Biochemist: How does an antibody grip a site where exposed rings and greasy side chains sit among charges, spread over loops and helix? The target is an mRNA interferase from the Terrabacteria group, and the binder is an Fv.

Target: MTERSLRPWQVWWVDFNPRIGHEQAGLRPAVVISTAFECALPNGLTIVVPCTNTDRSLPYQPRLGSLNQPTFAMCDHVKSISQQRLRRRHSARITPEEIDRIKFALRGIIDIN

Starting design: VH: QVQLVQSGAEVKKPGSSVKVSCKASGGSVSKQLLSWVRQAPGQGLEWMGWIFHFLEAKNYAQKFQGRVIITADESSNTAYMELNSLKSEDTAVYYCAKLDPVVQLDGGIKLVYFINIWGQGTMVTVSS VL: DIVLTQTPLSLPVSLGDQASISCRSSQSLQLGEGINGLHWYLQKPGQSPKLLIYKATDRASGVPDRFSGSGSGTDFTLKISRVEAEDLGVYFCSQVDQSLIITFGAGTKLELK

The two are predicted to dock like this:
Amino acid sequence: MTERSLRPWQVWWVDFNPRIGHEQAGLRPAVVISTAFECALPNGLTIVVPCTNTDRSLPYQPRLGSLNQPTFAMCDHVKSISQQRLRRRHSARITPEEIDRIKFALRGIIDIN
Amino acid sequence: QVQLVQSGAEVKKPGSSVKVSCKASGGSVSKQLLSWVRQAPGQGLEWMGWIFHFLEAKNYAQKFQGRVIITADESSNTAYMELNSLKSEDTAVYYCAKLDPVVQLDGGIKLVYFINIWGQGTMVTVSS
Amino acid sequence: DIVLTQTPLSLPVSLGDQASISCRSSQSLQLGEGINGLHWYLQKPGQSPKLLIYKATDRASGVPDRFSGSGSGTDFTLKISRVEAEDLGVYFCSQVDQSLIITFGAGTKLELK
Repeated sequence: MTERSLRPWQVWWVDFNPRIGHEQAGLRPAVVISTAFECALPNGLTIVVPCTNTDRSLPYQPRLGSLNQPTFAMCDHVKSISQQRLRRRHSARITPEEIDRIKFALRGIIDIN
Repeated sequence: QVQLVQSGAEVKKPGSSVKVSCKASGGSVSKQLLSWVRQAPGQGLEWMGWIFHFLEAKNYAQKFQGRVIITADESSNTAYMELNSLKSEDTAVYYCAKLDPVVQLDGGIKLVYFINIWGQGTMVTVSS
Repeated sequence: DIVLTQTPLSLPVSLGDQASISCRSSQSLQLGEGINGLHWYLQKPGQSPKLLIYKATDRASGVPDRFSGSGSGTDFTLKISRVEAEDLGVYFCSQVDQSLIITFGAGTKLELK
């Protein structure tokens, strides 16, 4: 059931626990950057770029204007997570331009062509 | 490999504005983190602001907030710094400069920024 | 803003001397274990500044090994083991903080006696 719901460039509300006794109790948005092939694998993992609502004015944290509130994609915090941490899909759709900015930012951090 | 070439010297009156250009070669201006730094005669360096046009990010030093406008034009591959309400203390050489990150790993990803490439500078003289 | 204090402001030398320039920061520039965001520039007369050392200790491409940087946290040193005529000019330390605010030391003029 769940494999067909996960697609690249979707935004999900994600639980980044375990954190010990911290004020960040709620879910945070994250952009799925795994390929369609990886999203369909039965290993239960996905690669995401976490988001923050804090504007640090940093180039490698580009703004996602398509979300309902100020949101910044923290490309410098890219990580692999369990798909079980994906609690619910965010209603927003990021634009092709925002996708291109995230890809560009990631290429500036990760040694890929 | 990016090279930065700036516009020529300018003489301005107090109260006017100046717009210094910085043309990139060997890369797109919009895909560089470009900073503006000035140096008054015989004095040190002072950061004014930076732009990363493609990533839609910019920031200005608090001292220049409200007086400086930094932009980039992809079609001409040129960045601009405009300084308004000029005063005699704005007499300086103005540099555009490329900030580069180096990626460091320390329990995560750390980006350490430094100015790697400088333009040749543009002398702006403000006198009555 | 982070204040960088350079000493001395003027350093007269003879060719072949060892030279030592200090930069002290108002706040720690340590970004991680062994990672310090302090950089050194040389501005020769009539020229724009040029990068010498980044991350406190790393020489930029083409910089001779007679230049060495050391220090951590708040205290940093640039050393020139044998001063040559081409080394004369003004040396600046600089830092870029986590918000990408850039500050510079006042400069140290290395000049012949």

Structural biologist: It has to cover the nonpolar surface without stranding those charges. Every structure and binding change here is a computed prediction, not an observation. H: and L: mark the binder's heavy and light chains, target residues have no prefix, and numbering runs sequentially along each chain.

Biochemist: H:K58, in CDR-H2, has no lasting target contact. Would the H:K58→W mutant bind less well than the starting design?

Structural biologist: No, it is predicted to bind better and becomes the incumbent, the design that subsequent swaps build on. The tryptophan only grazes S57, which hardly explains the gain.

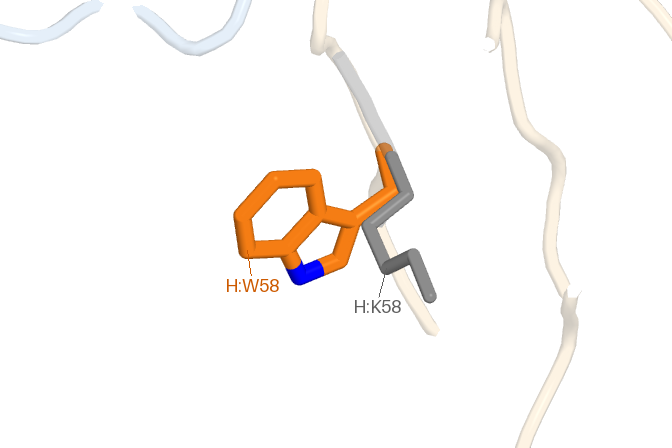
H:K58→W, with the old side chain gray and the new orange; target residues, blue in close-ups, are too distant to appear here. Throughout, dashed lines are the polar contacts of just the one model drawn; only those that persist from model to model count as bonds in the text.

Biochemist: In CDR-H2, H:L55 rests against P59, Y60, R101 and F104, while H:E56 forms a salt bridge with R101. Would H:L55→F + H:E56→N be an upgrade?

Structural biologist: No, a large predicted downgrade, with no reliable pose. Asparagine gives up the charge pairing and phenylalanine may crowd its neighbours; either could be responsible.

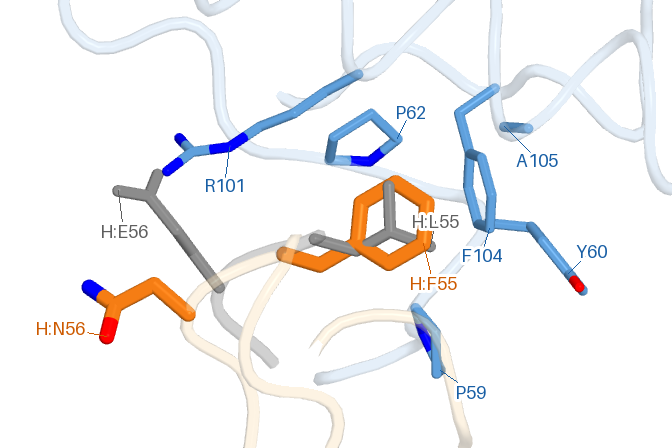
H:L55→F + H:E56→N beside P59, Y60, R101 and F104.

Biochemist: H:Y113, in CDR-H3, lies against Y60. Is H:Y113→R a stronger binder?

Structural biologist: No, it is modelled as far weaker, and its placement is uncertain. A flexible, charged side chain probably substitutes poorly for one ring against another.

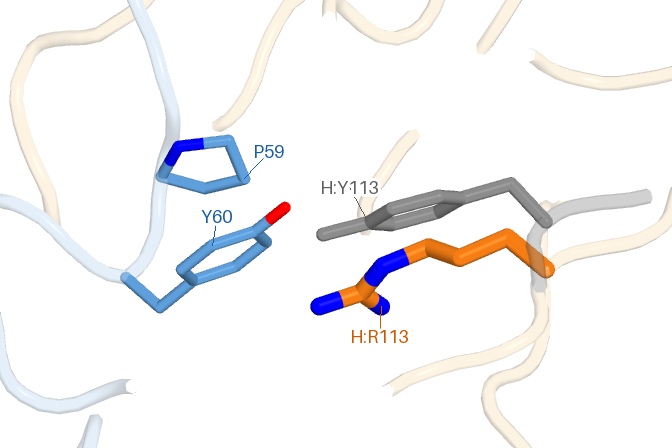
H:Y113→R with P59 and Y60.

Biochemist: H:K31, in CDR-H1, touches F104; H:N59, in CDR-H2, has no steady partner. How does binding shift, if at all, with H:K31→Y + H:N59→Q?

Structural biologist: Downward, in the prediction. Tyrosine still meets F104 and glutamine brushes S57, so the contacts leave the loss unexplained.

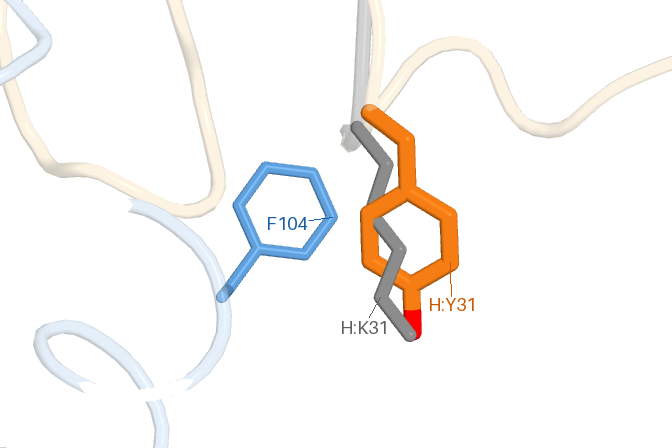
H:K31→Y next to F104.

Biochemist: In CDR-H2, H:W50 meets P59 and H:W58 grazes S57; in CDR-H3, H:P101 meets Y60 and H:I109 meets the target's I109. Characterise H:W50→P + H:W58→Y + H:P101→H + H:I109→F.

Structural biologist: Severely impaired predicted binding, without a dependable pose. Proline removes a broad ring from P59 and might distort the backbone, but the blame cannot be apportioned.

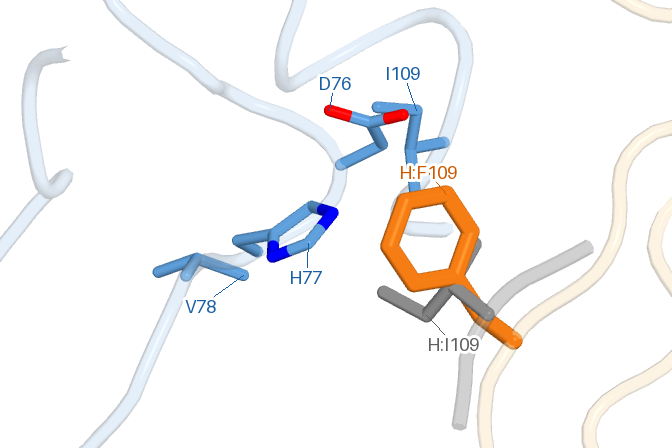
H:I109→F overlaid on the earlier pose, with target D76, V78 and I109.

Biochemist: H:K31 contacts F104, and H:P101 contacts Y60. Tag H:K31→Y + H:P101→L as better, worse or a tie.

Structural biologist: Better in the model, and both swaps carry forward. Each keeps its partner, and H:L111 now also reaches D76. Leucine may fit Y60 better or let CDR-H3 settle differently, though neither swap is isolated.

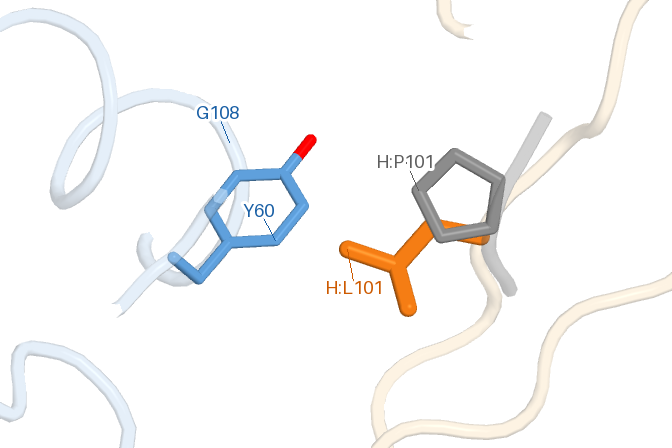
H:P101→L near Y60 and G108.

Biochemist: H:L33, in CDR-H1, touches P59; H:F52, in CDR-H2, touches P59, Y60 and F104. H:L55 meets P59, R101 and F104, and H:I109 meets target D76 and I109. Would H:L33→F + H:F52→Y + H:L55→V + H:I109→R bind less well than the incumbent?

Structural biologist: Yes, far less well by prediction, and no trustworthy complex emerges. Reshaping the cluster around P59 while adding a charge elsewhere plausibly spoils the fit.

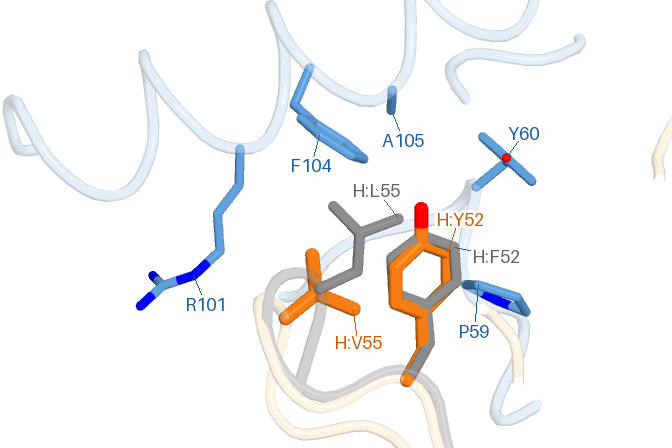
H:L55→V + H:F52→Y overlaid on the earlier pose, with P59, Y60, R101 and F104.

Biochemist: H:Y31 contacts F104, H:L33 contacts P59, and H:L55 contacts both plus R101. L:S99, in CDR-L3, skims L58. Suppose someone swaps in H:Y31→I + H:L33→V + H:L55→H + L:S99→I. An upgrade?

Structural biologist: No, a steep computed downgrade, with the pose unresolved. Polar histidine in leucine's greasy niche is one possible cause.

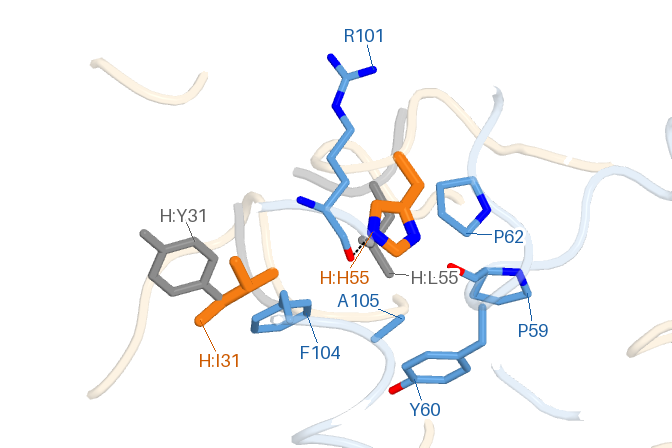
H:L55→H + H:Y31→I around P59, R101 and F104.

Biochemist: H:E56 pairs with R101. In CDR-H3, H:V103 touches target I109, H:K110 has no regular partner, and H:L111 touches Y60 and D76. Is H:E56→F + H:V103→Y + H:K110→H + H:L111→W stronger?

Structural biologist: No, it is expected to be much weaker, and cannot be placed reliably. The salt bridge becomes impossible, and the bulkier rings may not fit.

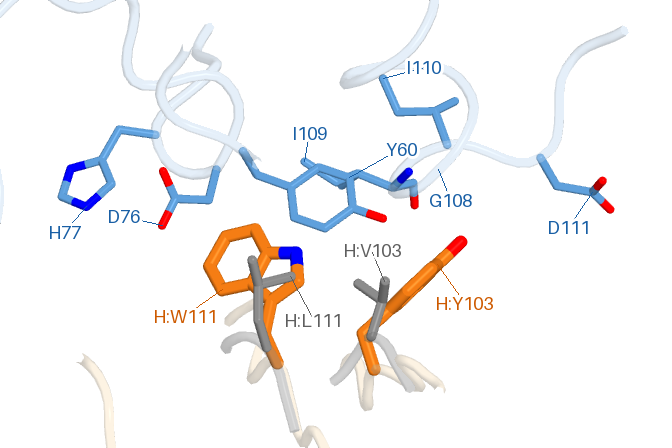
H:L111→W + H:V103→Y overlaid on the earlier pose, with target Y60, D76 and I109.

Biochemist: H:Y31 leans on F104, and H:L55 on P59, R101 and F104. Can you tell me how binding shifts with H:Y31→N + H:L55→W?

Structural biologist: Sharply downward in the model, leaving no convincing pose. Tryptophan may be too big for that niche, and asparagine offers F104 less surface.

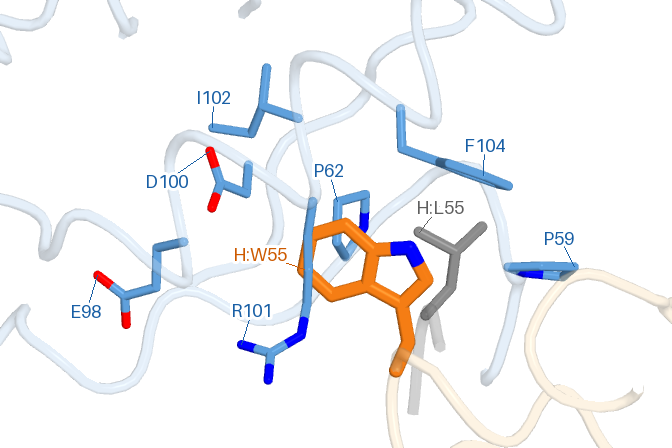
H:L55→W overlaid on the earlier pose, with P59, R101 and F104.

Biochemist: Neither H:N59 nor CDR-H3's H:Q104 consistently reaches the target. Characterise H:N59→Q + H:Q104→T.

Structural biologist: Predicted binding is essentially unchanged, so the incumbent stays. Glutamine just brushes S57 and threonine finds no partner, apparently adding little.

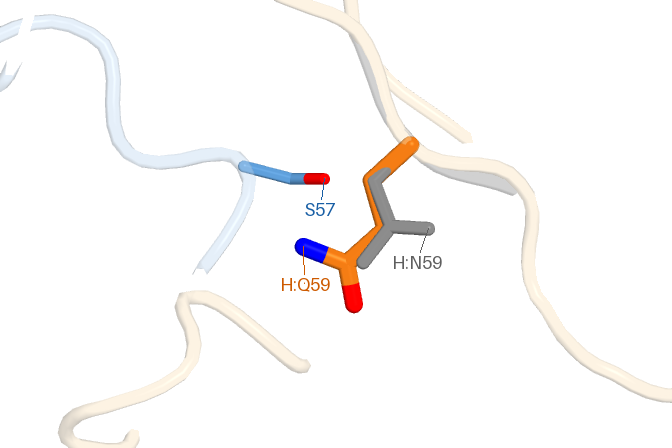
H:N59→Q from the paired swaps, with S57.

Biochemist: Now tag H:N59→Q alone, replacing that same unengaged asparagine: better, worse or tie?

Structural biologist: A computed tie, so it is not kept. Again it grazes S57. That hints that H:K31→Y caused the loss when these two were paired, although the background differs.

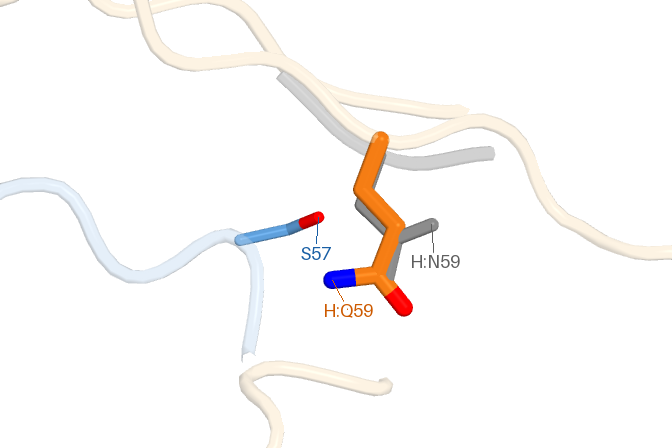
H:N59→Q alone, with S57.

Biochemist: H:N59, H:L99 in CDR-H3, L:G37 in CDR-L1 and L:I101 in CDR-L3 all lack stable target contacts. Would H:N59→Q + H:L99→I + L:G37→I + L:I101→R bind less well?

Structural biologist: No, it is predicted to bind better and becomes the incumbent. H:Q59 now lies against S57 and hydrogen-bonds to its backbone. The others still lack steady contacts; since glutamine alone ties, they may help indirectly by positioning the loops.

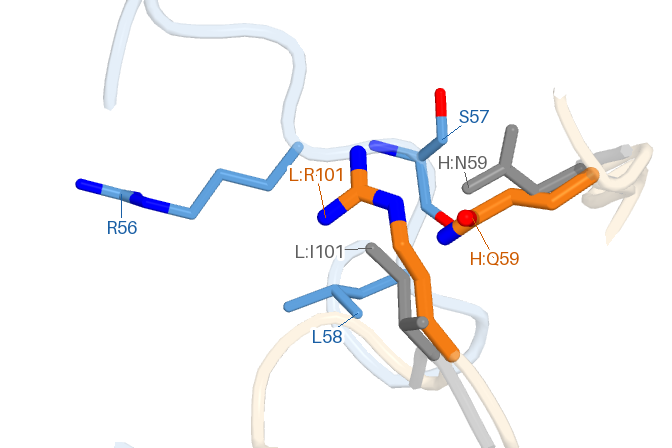
H:N59→Q + L:I101→R with R56, S57 and L58.

Biochemist: With H:Q59 bonded to the S57 backbone, suppose someone swaps in H:Q59→E. Is that an upgrade?

Structural biologist: No, a major predicted downgrade, without a credible pose. Glutamate has nearly the same shape, but is charged and lacks the amide NH₂. The likely problem is that it cannot donate a hydrogen bond to a backbone carbonyl.

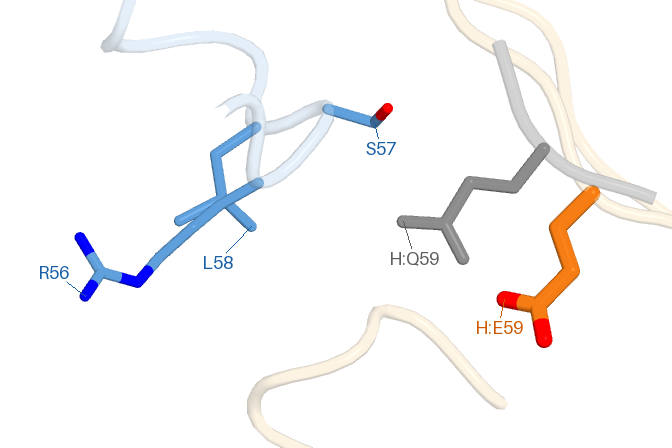
H:Q59→E beside R56, S57 and L58.

Biochemist: H:I109 sits against target D76 and I109. Is H:I109→R a stronger binder?

Structural biologist: No, weaker in the model. Arginine only skims target D76, V78, I109 and I110, while H:L111 picks up target I109. No salt bridge to D76 appears, so snug packing seems to be lost with little compensation.

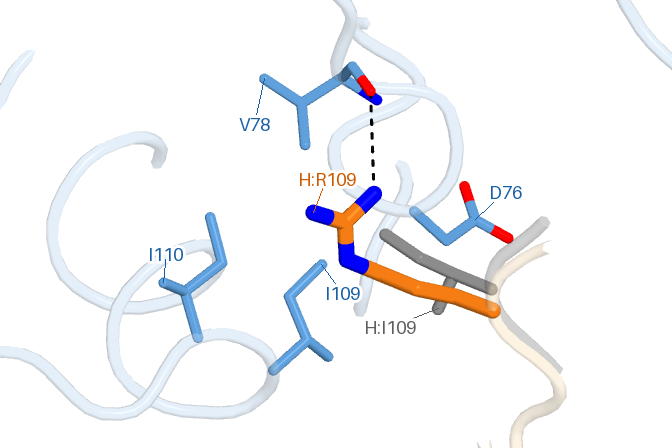
H:I109→R among target D76, V78, I109 and I110.

Biochemist: H:F54, in CDR-H2, contacts D100, R101 and F104, with a backbone hydrogen bond to R101. H:L101 meets Y60, H:L111 meets Y60 and D76, and L:L100, in CDR-L3, meets L58 and P59. How does binding shift with H:F54→Q + H:L101→H + H:L111→V + L:L100→W?

Structural biologist: Far downward, by prediction, and the binding geometry is uncertain. Nonpolar packing is probably disturbed across the site, with no single swap identifiable as the cause.

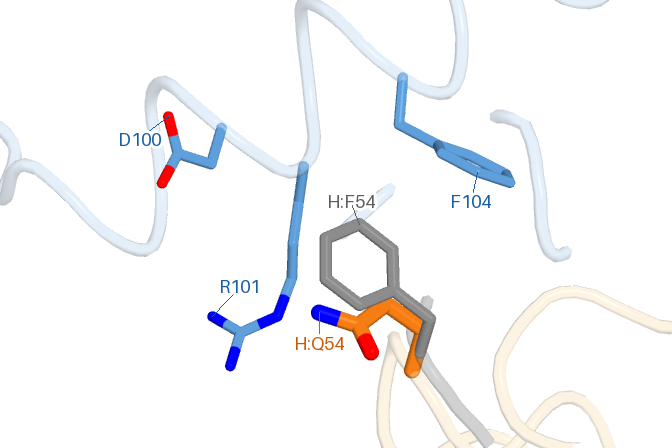
H:F54→Q overlaid on the earlier pose, with D100, R101 and F104.

Biochemist: H:L55 nestles among P59, Y60, R101 and F104, and H:Y113 touches Y60. Characterise H:L55→Y + H:Y113→F.

Structural biologist: Greatly impaired modelled binding, with no secure pose. Tyrosine may overfill leucine's space, although losing the H:Y113 hydroxyl could also matter.

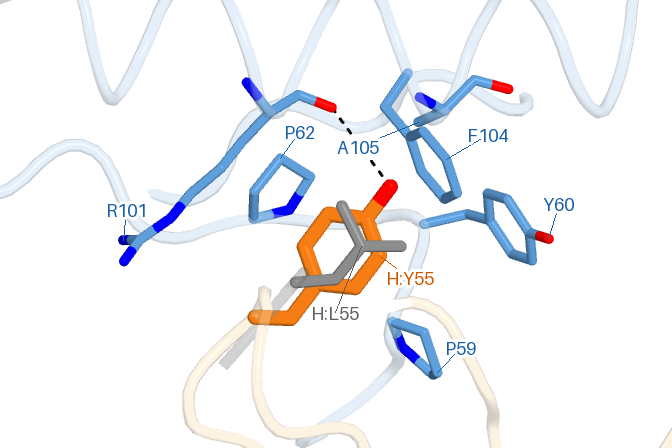
H:L55→Y amid P59, Y60, R101 and F104.

Biochemist: Which design comes out best overall?

Structural biologist: The incumbent carrying H:K31→Y + H:K58→W + H:N59→Q + H:L99→I + H:P101→L + L:G37→I + L:I101→R. It is predicted to bind far better than the start, with a confidently modelled interface.

Final design: VH: QVQLVQSGAEVKKPGSSVKVSCKASGGSVSYQLLSWVRQAPGQGLEWMGWIFHFLEAWQYAQKFQGRVIITADESSNTAYMELNSLKSEDTAVYYCAKIDLVVQLDGGIKLVYFINIWGQGTMVTVSS VL: DIVLTQTPLSLPVSLGDQASISCRSSQSLQLGEGINILHWYLQKPGQSPKLLIYKATDRASGVPDRFSGSGSGTDFTLKISRVEAEDLGVYFCSQVDQSLRITFGAGTKLELK

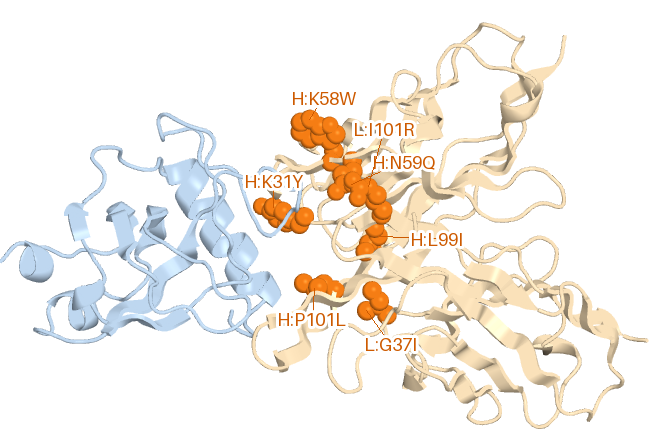
The whole final complex, target pale blue and binder pale orange, with side chains that differ from the start as orange spheres.

Biochemist: So what does this target want from a binder?

Structural biologist: The predictions favor close nonpolar packing. Aromatic H:W50 and H:F52, small H:A57 and aliphatic L:L100 surround P59. H:L101, H:L111 and the ring of H:Y113 cover Y60, while H:Y31, H:F52 and H:F54 bring rings to F104. Branched H:V103 and H:I109 meet target I109, and H:L55 bridges loop and helix.

The favored polar partners are an acid at H:56 for R101 and a neutral amide, glutamine, at H:59 for the S57 backbone. Tryptophan is favored at H:58, for reasons the contacts do not reveal.

The clearest things to avoid, each predicted to hurt on its own, are glutamate at H:59 and arginine at H:109 or H:113. The predictions also favor leaving leucine at H:55: every mutant replacing it, with valine or a ring, fares far worse, though always alongside other swaps.